# Side-chain changes in a nanobody designed against Licpodalin-4 1

The target was Licpodalin-4 1, a protein from *Amblyomma* ticks, and the binder was a 116-residue nanobody.

Target sequence: MKARGMFLLALSLSALSTAIGTEIGPDPYEEDCMHFSEQKIRDMVNINGPLYVKLRNYDTRTHYRCHSMENIQQMSENVYRYRLRALYTRNRTFTEHYINSTLWESGLHEEPNAANYTENNNNVTVKLMTKNDNNTCFVLVRYTTDNEKHCDLLMTRETVDSHIPESCGGVYLQHCTNYREFSVELWKKNCSSDINIYEQLPAC

Starting nanobody sequence: EVQLVESGGGLVQPGRSLTLSCAASGFSVSNSYAGWYRQAPGKQRELVAAILLNITAYADSVKGRFTISRDNAKNSIYLQMNSLRPEDTALYYCAAFDESSGKLYWGQGTQVTVSS

Backbone model:
């Protein structure tokens, strides 16, 4: 009985490979139990104010800059409404749209580490890969349908113009870089002033 | 013309140090991704060290022994290799990302051989 239950729990951890074979590899960073304390996504969603995308490793030729995400409302225990903004550099206008993000636990996590949302009729799952102890930086990961690893390094409004904390930066560089696409710096020196000008403009 | 040129490779004894240099021309390496990779015969190319903005990362096999750095004035990337081991023997490549073109550029490689 108990040995059977423990074996089923171990199979749940290795379920990533069950549909395609019996091969068991090491867990990725975002599912490695040695790092679960860095992966408490509620610490991220509870940040007051915007989180800015400092770096990402995908869509590196974008004409958008100054990307941000902000939890603007808790809809239920595990559902949060986010406002997403970016600056279109060619005409210097901000785009803005909203998603509802649902938190959940992946793998053997005992607290939420992951979030689901729908964007452009596509279901997206993102996981918190790491954060620092001060909750000023966060690394998110998701996988495309082609199993490409897409990462975003986020920083708080108060820290985004400072050096990237080594704990987030190290994990990002070690786990989020490959030679298909390399990171782009989305937060530029002038993003703070551009956002301030935009937020002061009348709605009309 | 965009170009990355590595230099500083050679034959060294175990335990010694070596500095690799990578000079970029035709684009700036400031604040952009750059890295050192290596490929031993019969093996796949692997990342050794990377730098982006103020952040660095290292392969586990070289942590504490190798240091990547960047000199913006010389438009160059460096790899300081200390406490060299025979297993560090490989062809070392510099790679750097040019944000304006959206391309990763590679050097031709410099050979490092660590043997008695």
């Amino acid at each position: 009985m108990k040995a059977r239950g423990m074996f089923l729990l171990a199979l749940s951890l290795s379920a990533l490979s069950t549909a395609i074979g019996t091969e068991i590899g090491p867990d990725p960073y975002e599912e490695d139990c040695m790092h679960f304390s860095e992966q408490k996504i509620r610490d991220m969603v509870n940040i007051n104010g915007p989180l800015y995308v400092k770096l990402r490793n995908y869509d590196t030729r974008t004409h958008y800059r100054c990307h941000s995400m902000e939890n603007i409302q808790q809809m239920s225990e595990n559902v949060y409404r986010y406002r997403l903004r970016a600056l279109y550099t060619r005409n210097r206008t901000f785009t803005e749209h909203y998603i509802n993000s649902t938190l959940w636990e992946s793998g053997l996590h005992e607290e939420p580490n992951a979030a689901n949302y729908t964007e452009n009729n596509n279901n997206v799952t993102v996981k918190l890969m790491t954060k620092n102890d001060n909750n000023t930086c966060f690394v998110l990961v998701r996988y495309t349908t082609d199993n490409e690893k897409h990462c975003d390094l986020l920083m708080t409004r108060e820290t985004v113009d400072s050096h990237i904390p080594e704990s987030c930066g190290g994990v990002y560089l070690q786990h989020c870089t490959n030679y298909r696409e390399f990171s782009v710096e989305l937060w530029k020196k002038n993003c703070s002033s551009d956002i301030n000008i935009y937020e002061q403009l009348p709605a009309c | 013309e965009v170009q990355l040129v590595e230099s500083g490779g050679g034959l060294v004894q175990p335990g010694r140090s070596l500095t690799l240099s990578c000079a970029a021309s035709g684009f700036s390496v400031s604040n952009s991704y750059a890295g050192w990779y290596r490929q031993a015969p019969g093996k796949q190319r692997e990342l050794v060290a990377a730098i982006l903005l103020n952040i660095t990362a290292y392969a586990d096999s070289v942590k504490g022994r190798f240091t990547i750095s960047r000199d913006n004035a010389k438009n160059s990337i460096y790899l300081q290799m200390n406490s060299l081991r025979p297993e560090d023997t490989a062809l070392y490549y510099c790679a750097a990302f040019d944000e304006s073109s959206g391309k990763l550029y590679w050097g031709q490689g410099t050979q490092v051989t660590v043997s008695s």

Residues were numbered sequentially along each chain, without an antibody scheme. The target site comprised a helix bearing Gly169, Leu173 and Gln174, the strand residue Leu55, and loops carrying Arg61, Ile164, Tyr179 and Phe182. The starting binder placed CDR2 against the helix and Ile164, and CDR3 against the two aromatic residues. All structures and effects described here were computed predictions, not measurements.

## 1. p.Asn54Met

All told, the p.Asn54Met mutant was predicted to bind far more weakly than the starting sequence. Asn54 in CDR2 had rested against target His163 and Ile164 and hydrogen-bonded to the Ile164 backbone. Methionine lacks the amide for that bond, a plausible cause, although the mutant could not be placed reliably.

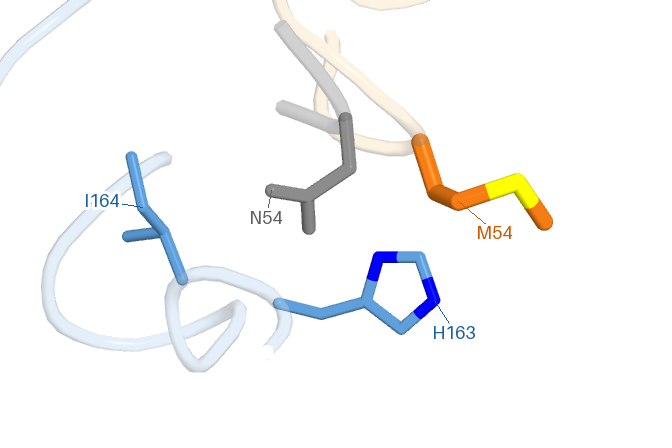
The p.Asn54Met change, with the old side chain gray, the new one orange, and target His163 and Ile164 blue. Here and below, any dashes link polar atoms that lie close in one sampled model; some don't hold up in repeat predictions, and the text doesn't count them.

## 2. p.Ile55Gly/p.Gly102Glu

The binder carrying p.Ile55Gly/p.Gly102Glu fell far below the parent sequence in predicted binding. Ile55 in CDR2 had covered target Ile164, Gly169 and Leu173, while Gly102 in CDR3 had grazed target Arg61. Glycine at 55 removed a hydrophobic side chain and may have loosened the loop, but no dependable complex emerged and neither change was isolated.

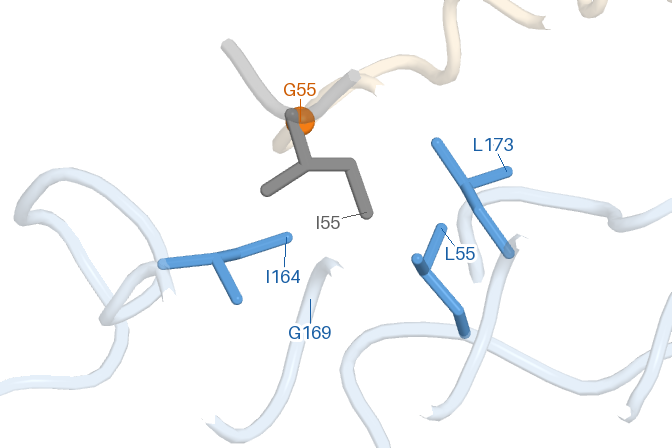
The p.Ile55Gly change, overlaid on the parent's pose, with target Leu55, Ile164, Gly169 and Leu173.

## 3. p.Gly102Trp/p.Leu104Phe

The p.Gly102Trp/p.Leu104Phe mutant was expected to bind about as well as the parent sequence. In CDR3, Trp102 lay against target Thr60 and Arg61, and Phe104 kept the leucine's contacts with target Tyr179 and Phe182. The added aromatic surface brought no evident benefit.

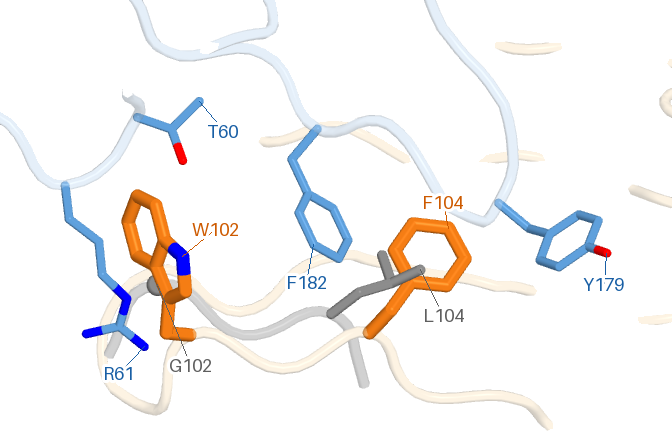
The p.Gly102Trp/p.Leu104Phe changes with target Thr60, Arg61, Tyr179 and Phe182.

## 4. p.Asn31Gln/p.Ala50Val

Overall, p.Asn31Gln/p.Ala50Val left computed binding essentially unchanged. Residue 31 in CDR1 still only brushed target Glu185, and residue 50 in CDR2 still met target Leu173. Both enlargements seemed tolerated, although binder Leu104 lost contact with target Tyr179.

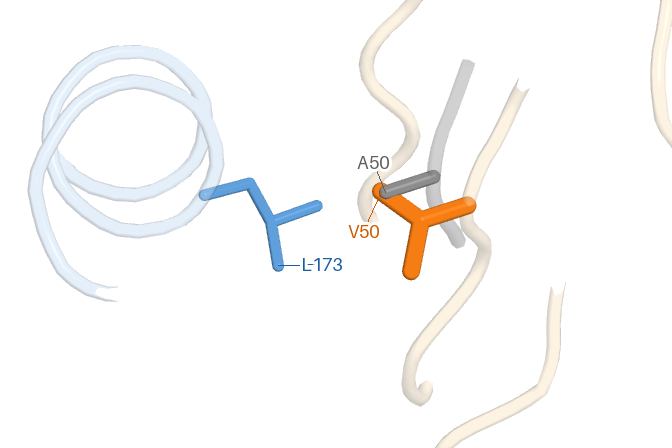
The p.Ala50Val change beside target Leu173.

## 5. p.Leu104Met

With p.Leu104Met, the binder roughly matched the parent sequence in modelled binding. The flexible methionine in CDR3 retained contact with target Phe182 but not Tyr179, suggesting that this position did not need to reach both rings.

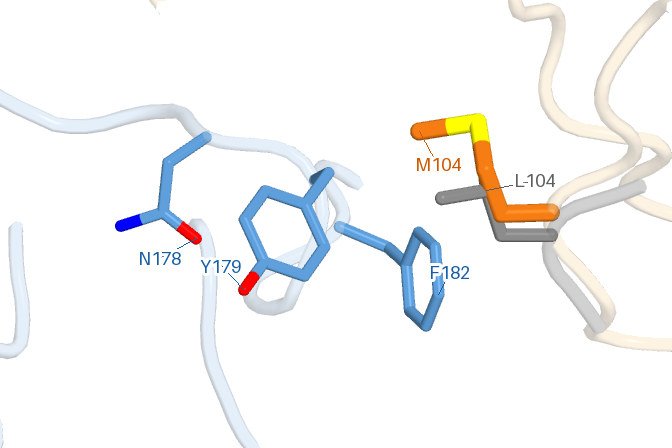
The p.Leu104Met change with target Asn178, Tyr179 and Phe182.

## 6. p.Ile55Ala

The p.Ile55Ala mutant was predicted to bind better and became the parent sequence. Alanine kept the CDR2 contacts with target Gly169 and Leu173 while giving up Ile164. A helix can be approached closely at a glycine, so a methyl group may have fitted here more easily than branched isoleucine.

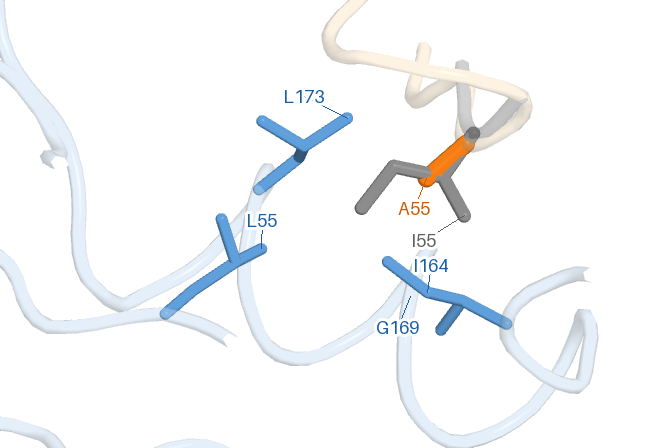
The p.Ile55Ala change with target Leu55, Ile164, Gly169 and Leu173.

## 7. p.Ser101Glu/p.Gly102Leu

Taken together, p.Ser101Glu/p.Gly102Leu weakened predicted binding. In CDR3, the Ser101 backbone had hydrogen-bonded to target Arg61, whereas Glu101 scarcely reached it and formed no salt bridge despite its opposite charge. Binder Leu102 settled against that arginine, apparently without compensating.

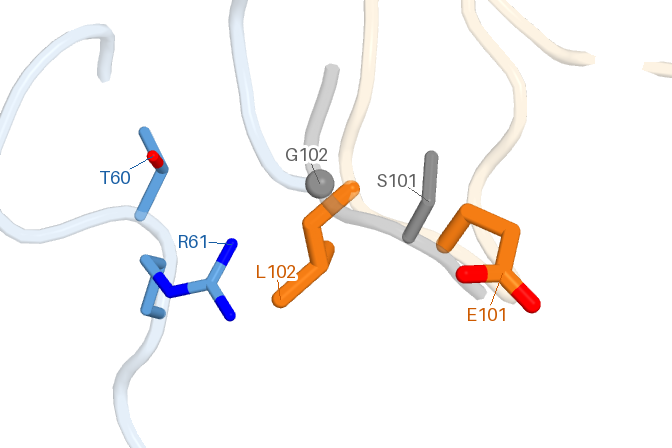
The p.Ser101Glu/p.Gly102Leu changes near target Thr60 and Arg61.

## 8. p.Ser30Glu/p.Gly102Leu

The binder carrying p.Ser30Glu/p.Gly102Leu underperformed the parent sequence in computed binding. Position 30 in CDR1 had no persistent target contact before or after. Binder Leu102 leaned on target Arg61 and made a backbone hydrogen bond to it, but binder Ser101 lost its own, so one bond merely replaced another.

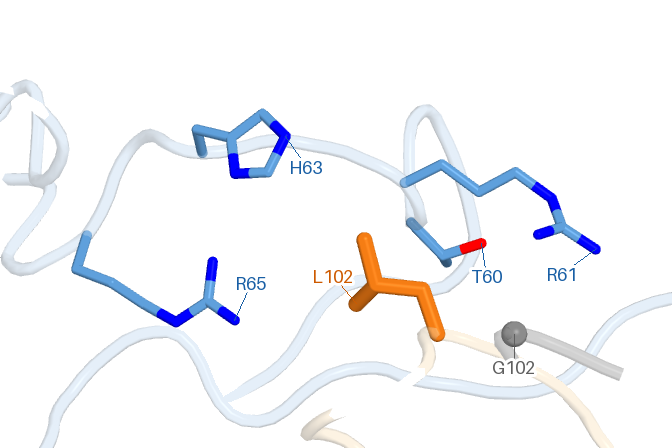
The p.Gly102Leu change with target Thr60, Arg61, His63 and Arg65.

## 9. p.Leu52Trp/p.Ser101His

The p.Leu52Trp/p.Ser101His mutant was predicted to bind far worse. Leu52 in CDR2 had sat against target Leu55 and Leu173, where a bulky indole might not fit. That explanation remained tentative, since no reliable pose was obtained and binder Ser101, whose backbone had bonded to target Arg61, was also replaced.

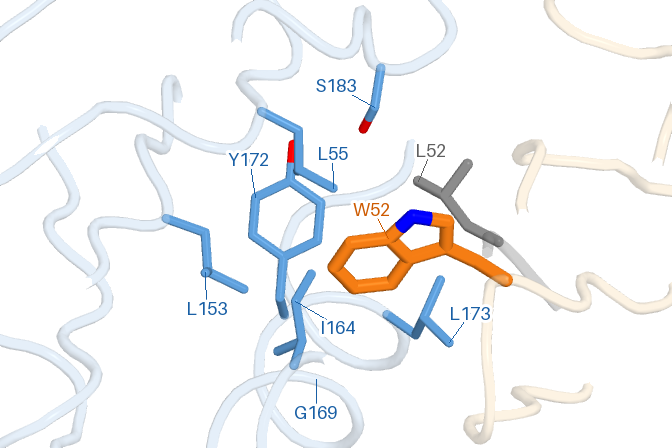
The p.Leu52Trp change among target residues including Leu55, Ile164, Tyr172 and Leu173.

## 10. p.Phe97Leu

On balance, the p.Phe97Leu mutant was expected to bind more weakly. Leucine preserved this CDR3 position's contact with target Phe182, but binder Glu99 lost its salt bridge to target Lys188. The phenyl ring may have helped position the loop in this parent sequence.

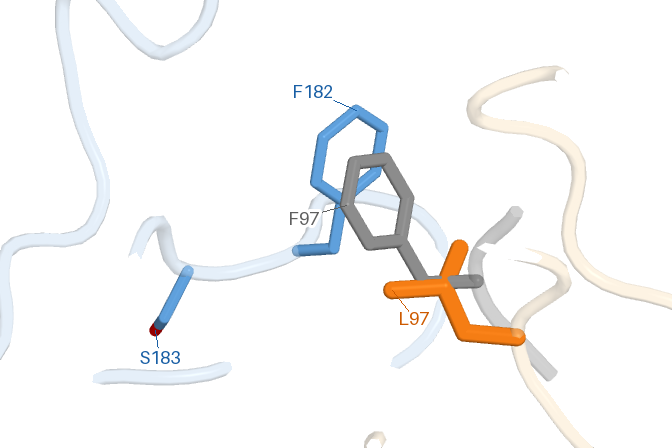
The p.Phe97Leu change beside target Phe182 and Ser183.

## 11. p.Asn54Tyr/p.Ala55Val

With p.Asn54Tyr/p.Ala55Val, the binder trailed the parent sequence by a wide margin in predicted binding, and its placement was uncertain. CDR2 lost the amide that had bonded to the target Ile164 backbone and regained a branched side chain beside target Gly169 and Leu173. Either change could have contributed.

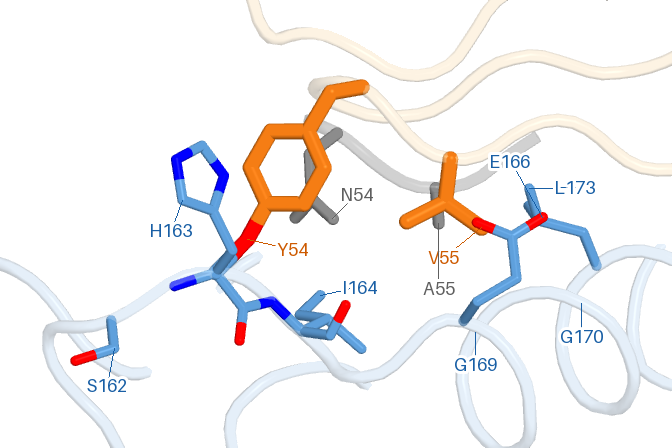
The p.Asn54Tyr/p.Ala55Val changes with target residues including His163, Ile164, Gly169 and Leu173.

## 12. p.Phe97Leu/p.Ser100Asp

The p.Phe97Leu/p.Ser100Asp mutant was computed to bind worse. Binder Leu97 still met target Phe182, but Asp100 lost the serine's glancing contact with target Arg61, and the backbone bond from binder Ser101 to that arginine disappeared. Leu97 alone had already been unfavorable, leaving the aspartate's share unclear.

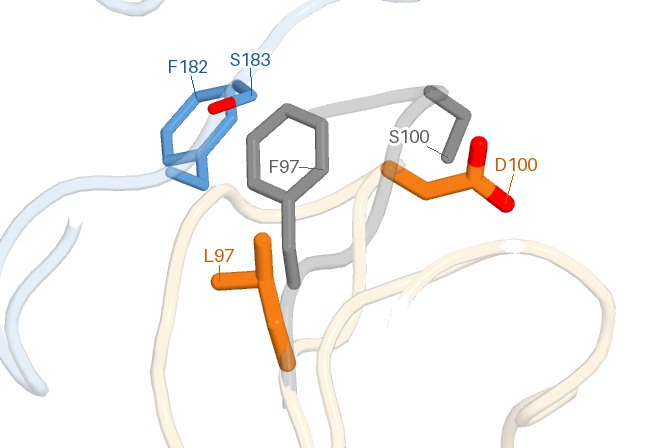
The p.Phe97Leu/p.Ser100Asp changes with target Phe182 and Ser183.

## 13. p.Leu52Phe/p.Ser100Ile

All told, p.Leu52Phe/p.Ser100Ile lowered predicted affinity. Binder Phe52 kept target Leu55 and Leu173 and added Ser183, while binder Ile100 made no lasting contact. Elsewhere, binder Glu99 met target Val184, and the binder's Gly102 backbone bonded to target Arg61. These mostly added contacts did not explain the decline.

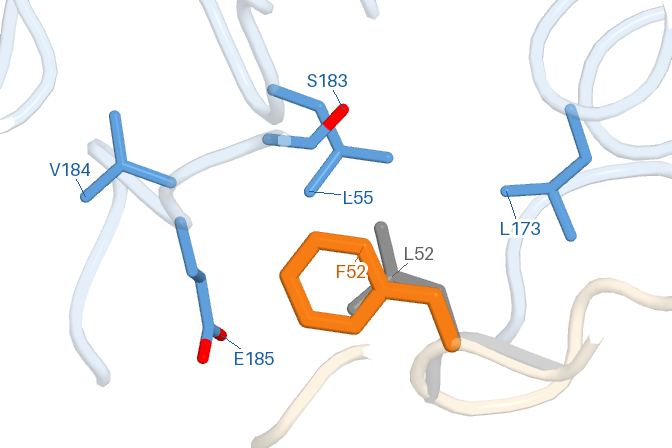
The p.Leu52Phe change with target Leu55, Leu173, Ser183, Val184 and Glu185.

## 14. p.Tyr33Arg/p.Tyr58Gln

The binder carrying p.Tyr33Arg/p.Tyr58Gln fell short of the parent sequence in modelled binding. Tyr33 in CDR1 had lain against target Leu173 and Thr177. Arginine left Leu173 and hydrogen-bonded to target Thr177 and the Asn178 and Glu181 backbones, while binder residue 58 stayed marginal to target Gln174. Binder Ala55 also lost target Leu173, and binder Ser101 its bond to target Arg61. The new polar bonds may not have repaid the lost hydrophobic cover.

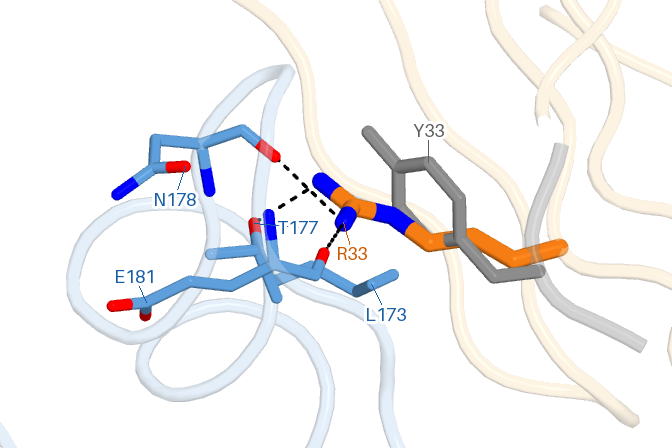
The p.Tyr33Arg change with target Leu173, Thr177, Asn178 and Glu181.

## 15. p.Gly102Leu

The p.Gly102Leu mutant was predicted to bind worse. Leucine gave CDR3 a fuller contact with target Arg61, but the backbone bond from binder Ser101 was lost. This change alone could have accounted for the declines in mutants 7 and 8.

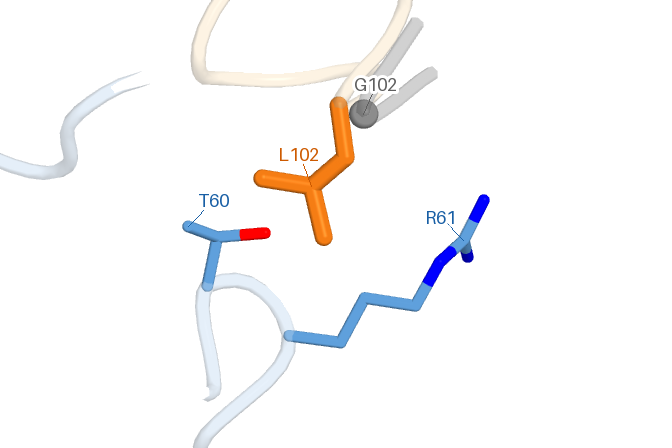
The p.Gly102Leu change beside target Thr60 and Arg61.

## 16. p.Gly102Phe

Overall, p.Gly102Phe made little difference to expected binding. The ring spread over target Thr60 and Arg61, while binder Ser101 again lost its bond and binder Tyr33 left target Thr177. As with tryptophan, the contact was broader than leucine's, which perhaps offset the losses.

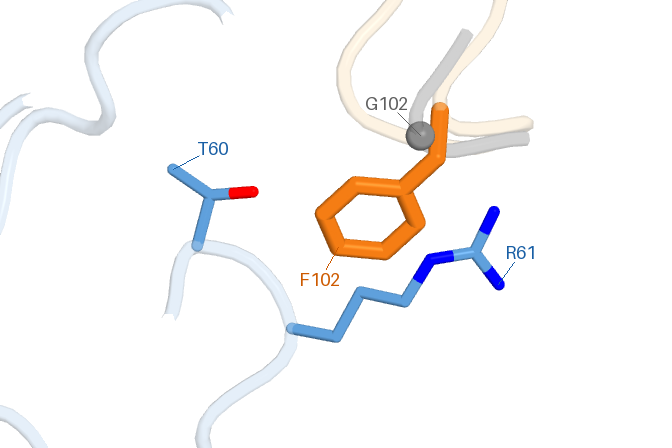
The p.Gly102Phe change beside target Thr60 and Arg61.

## 17. p.Ala57Gly/p.Gly102Leu

With p.Ala57Gly/p.Gly102Leu, the binder far outperformed the parent sequence in predicted binding, and both changes were carried forward. Ala57 in CDR2 had pressed on target Leu173 and Gln174, whereas glycine only skimmed these and Gly170. Binder Leu52 and Ala55 also left Leu173. Binder Leu102 lay against target Arg61 and took over the backbone bond from Ser101. Binder Tyr33 reached target Ser183, and framework Tyr37 met target Asn178, hydrogen-bonding to its backbone.

Because Leu102 alone had been unfavorable in the same parent, the gain pointed to Gly57, at least in this pairing. Removing a methyl group may have let the binder resettle along the helix.

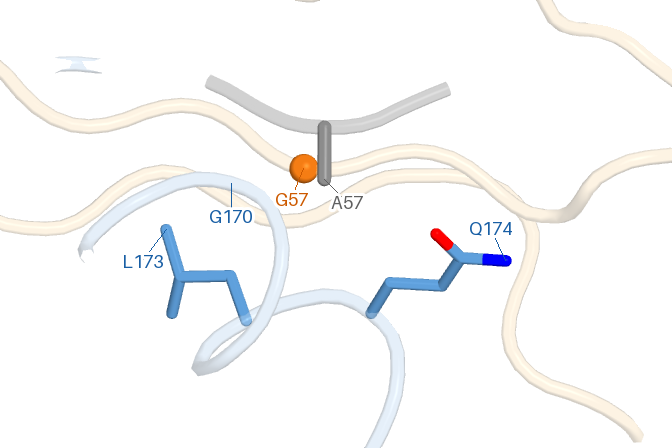
The p.Ala57Gly change with target Gly170, Leu173 and Gln174.

## 18. p.Phe97Leu/p.Ser101Glu

The p.Phe97Leu/p.Ser101Glu mutant was predicted to bind better, and both changes were kept. Binder Leu97 retained target Phe182 but not Val184, and Glu101 lightly touched target Arg61, where serine no longer had a steady contact. The newly gained contacts of binder Tyr33 and Tyr37 disappeared. The contacts did not explain the improvement, but both changes had appeared in unfavorable mutants earlier, suggesting a dependence on the surrounding sequence.

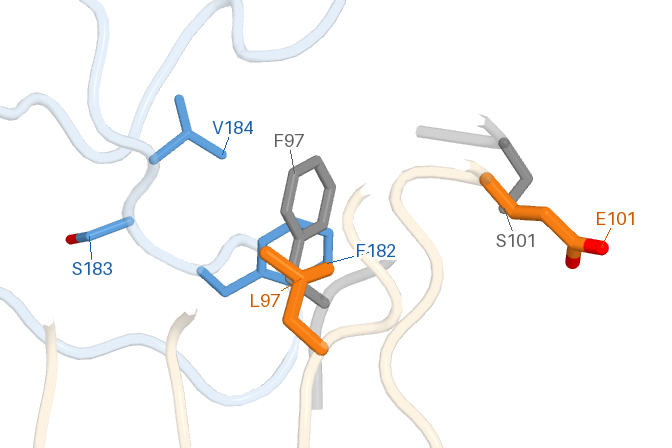
The p.Phe97Leu/p.Ser101Glu changes with target Phe182, Ser183 and Val184.

## The resulting design and the target's preferences

The best design carried p.Ile55Ala/p.Ala57Gly/p.Phe97Leu/p.Ser101Glu/p.Gly102Leu. It was predicted to bind far better than the starting nanobody, with a confidently modelled interface.

Its sequence: EVQLVESGGGLVQPGRSLTLSCAASGFSVSNSYAGWYRQAPGKQRELVAAILLNATGYADSVKGRFTISRDNAKNSIYLQMNSLRPEDTALYYCAALDESELKLYWGQGTQVTVSS

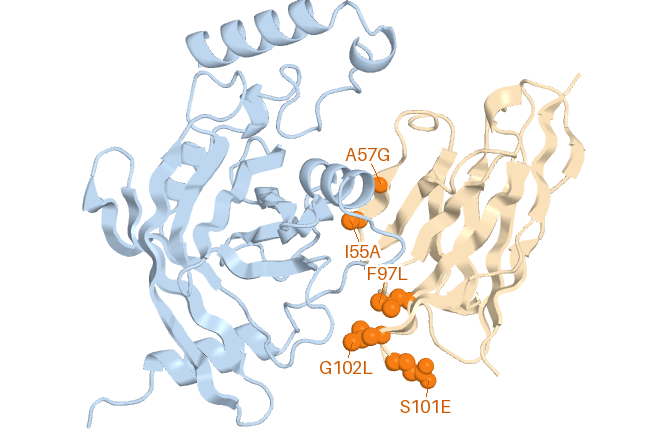
The whole final complex, with the target pale blue, the binder pale orange, and side chains differing from the start as orange spheres.

The predictions favored a compact CDR2, with Asn54 bonded to the target Ile164 backbone, Leu52 against target Leu55, and small residues, Ala55 and Gly57, facing the helix. Binder Tyr33 and Ala50 covered target Leu173, while the nonpolar side chains at binder positions 97 and 104 met target Phe182. Framework residues, never varied, completed the interface: Tyr37 and Trp106 on target Tyr179, Leu47 on target Thr177, and Asp60 and Lys63 hydrogen-bonded to target Gln174.

The predictions disfavored mutants that replaced binder Asn54, put an aromatic ring at 52, glycine at 55 or arginine at 33, although most of these carried a second change. Extra bulk near target Arg61 gave no advantage by itself. Leucines at binder positions 97 and 102 were unfavorable singly and were favored only in combinations that included Gly57.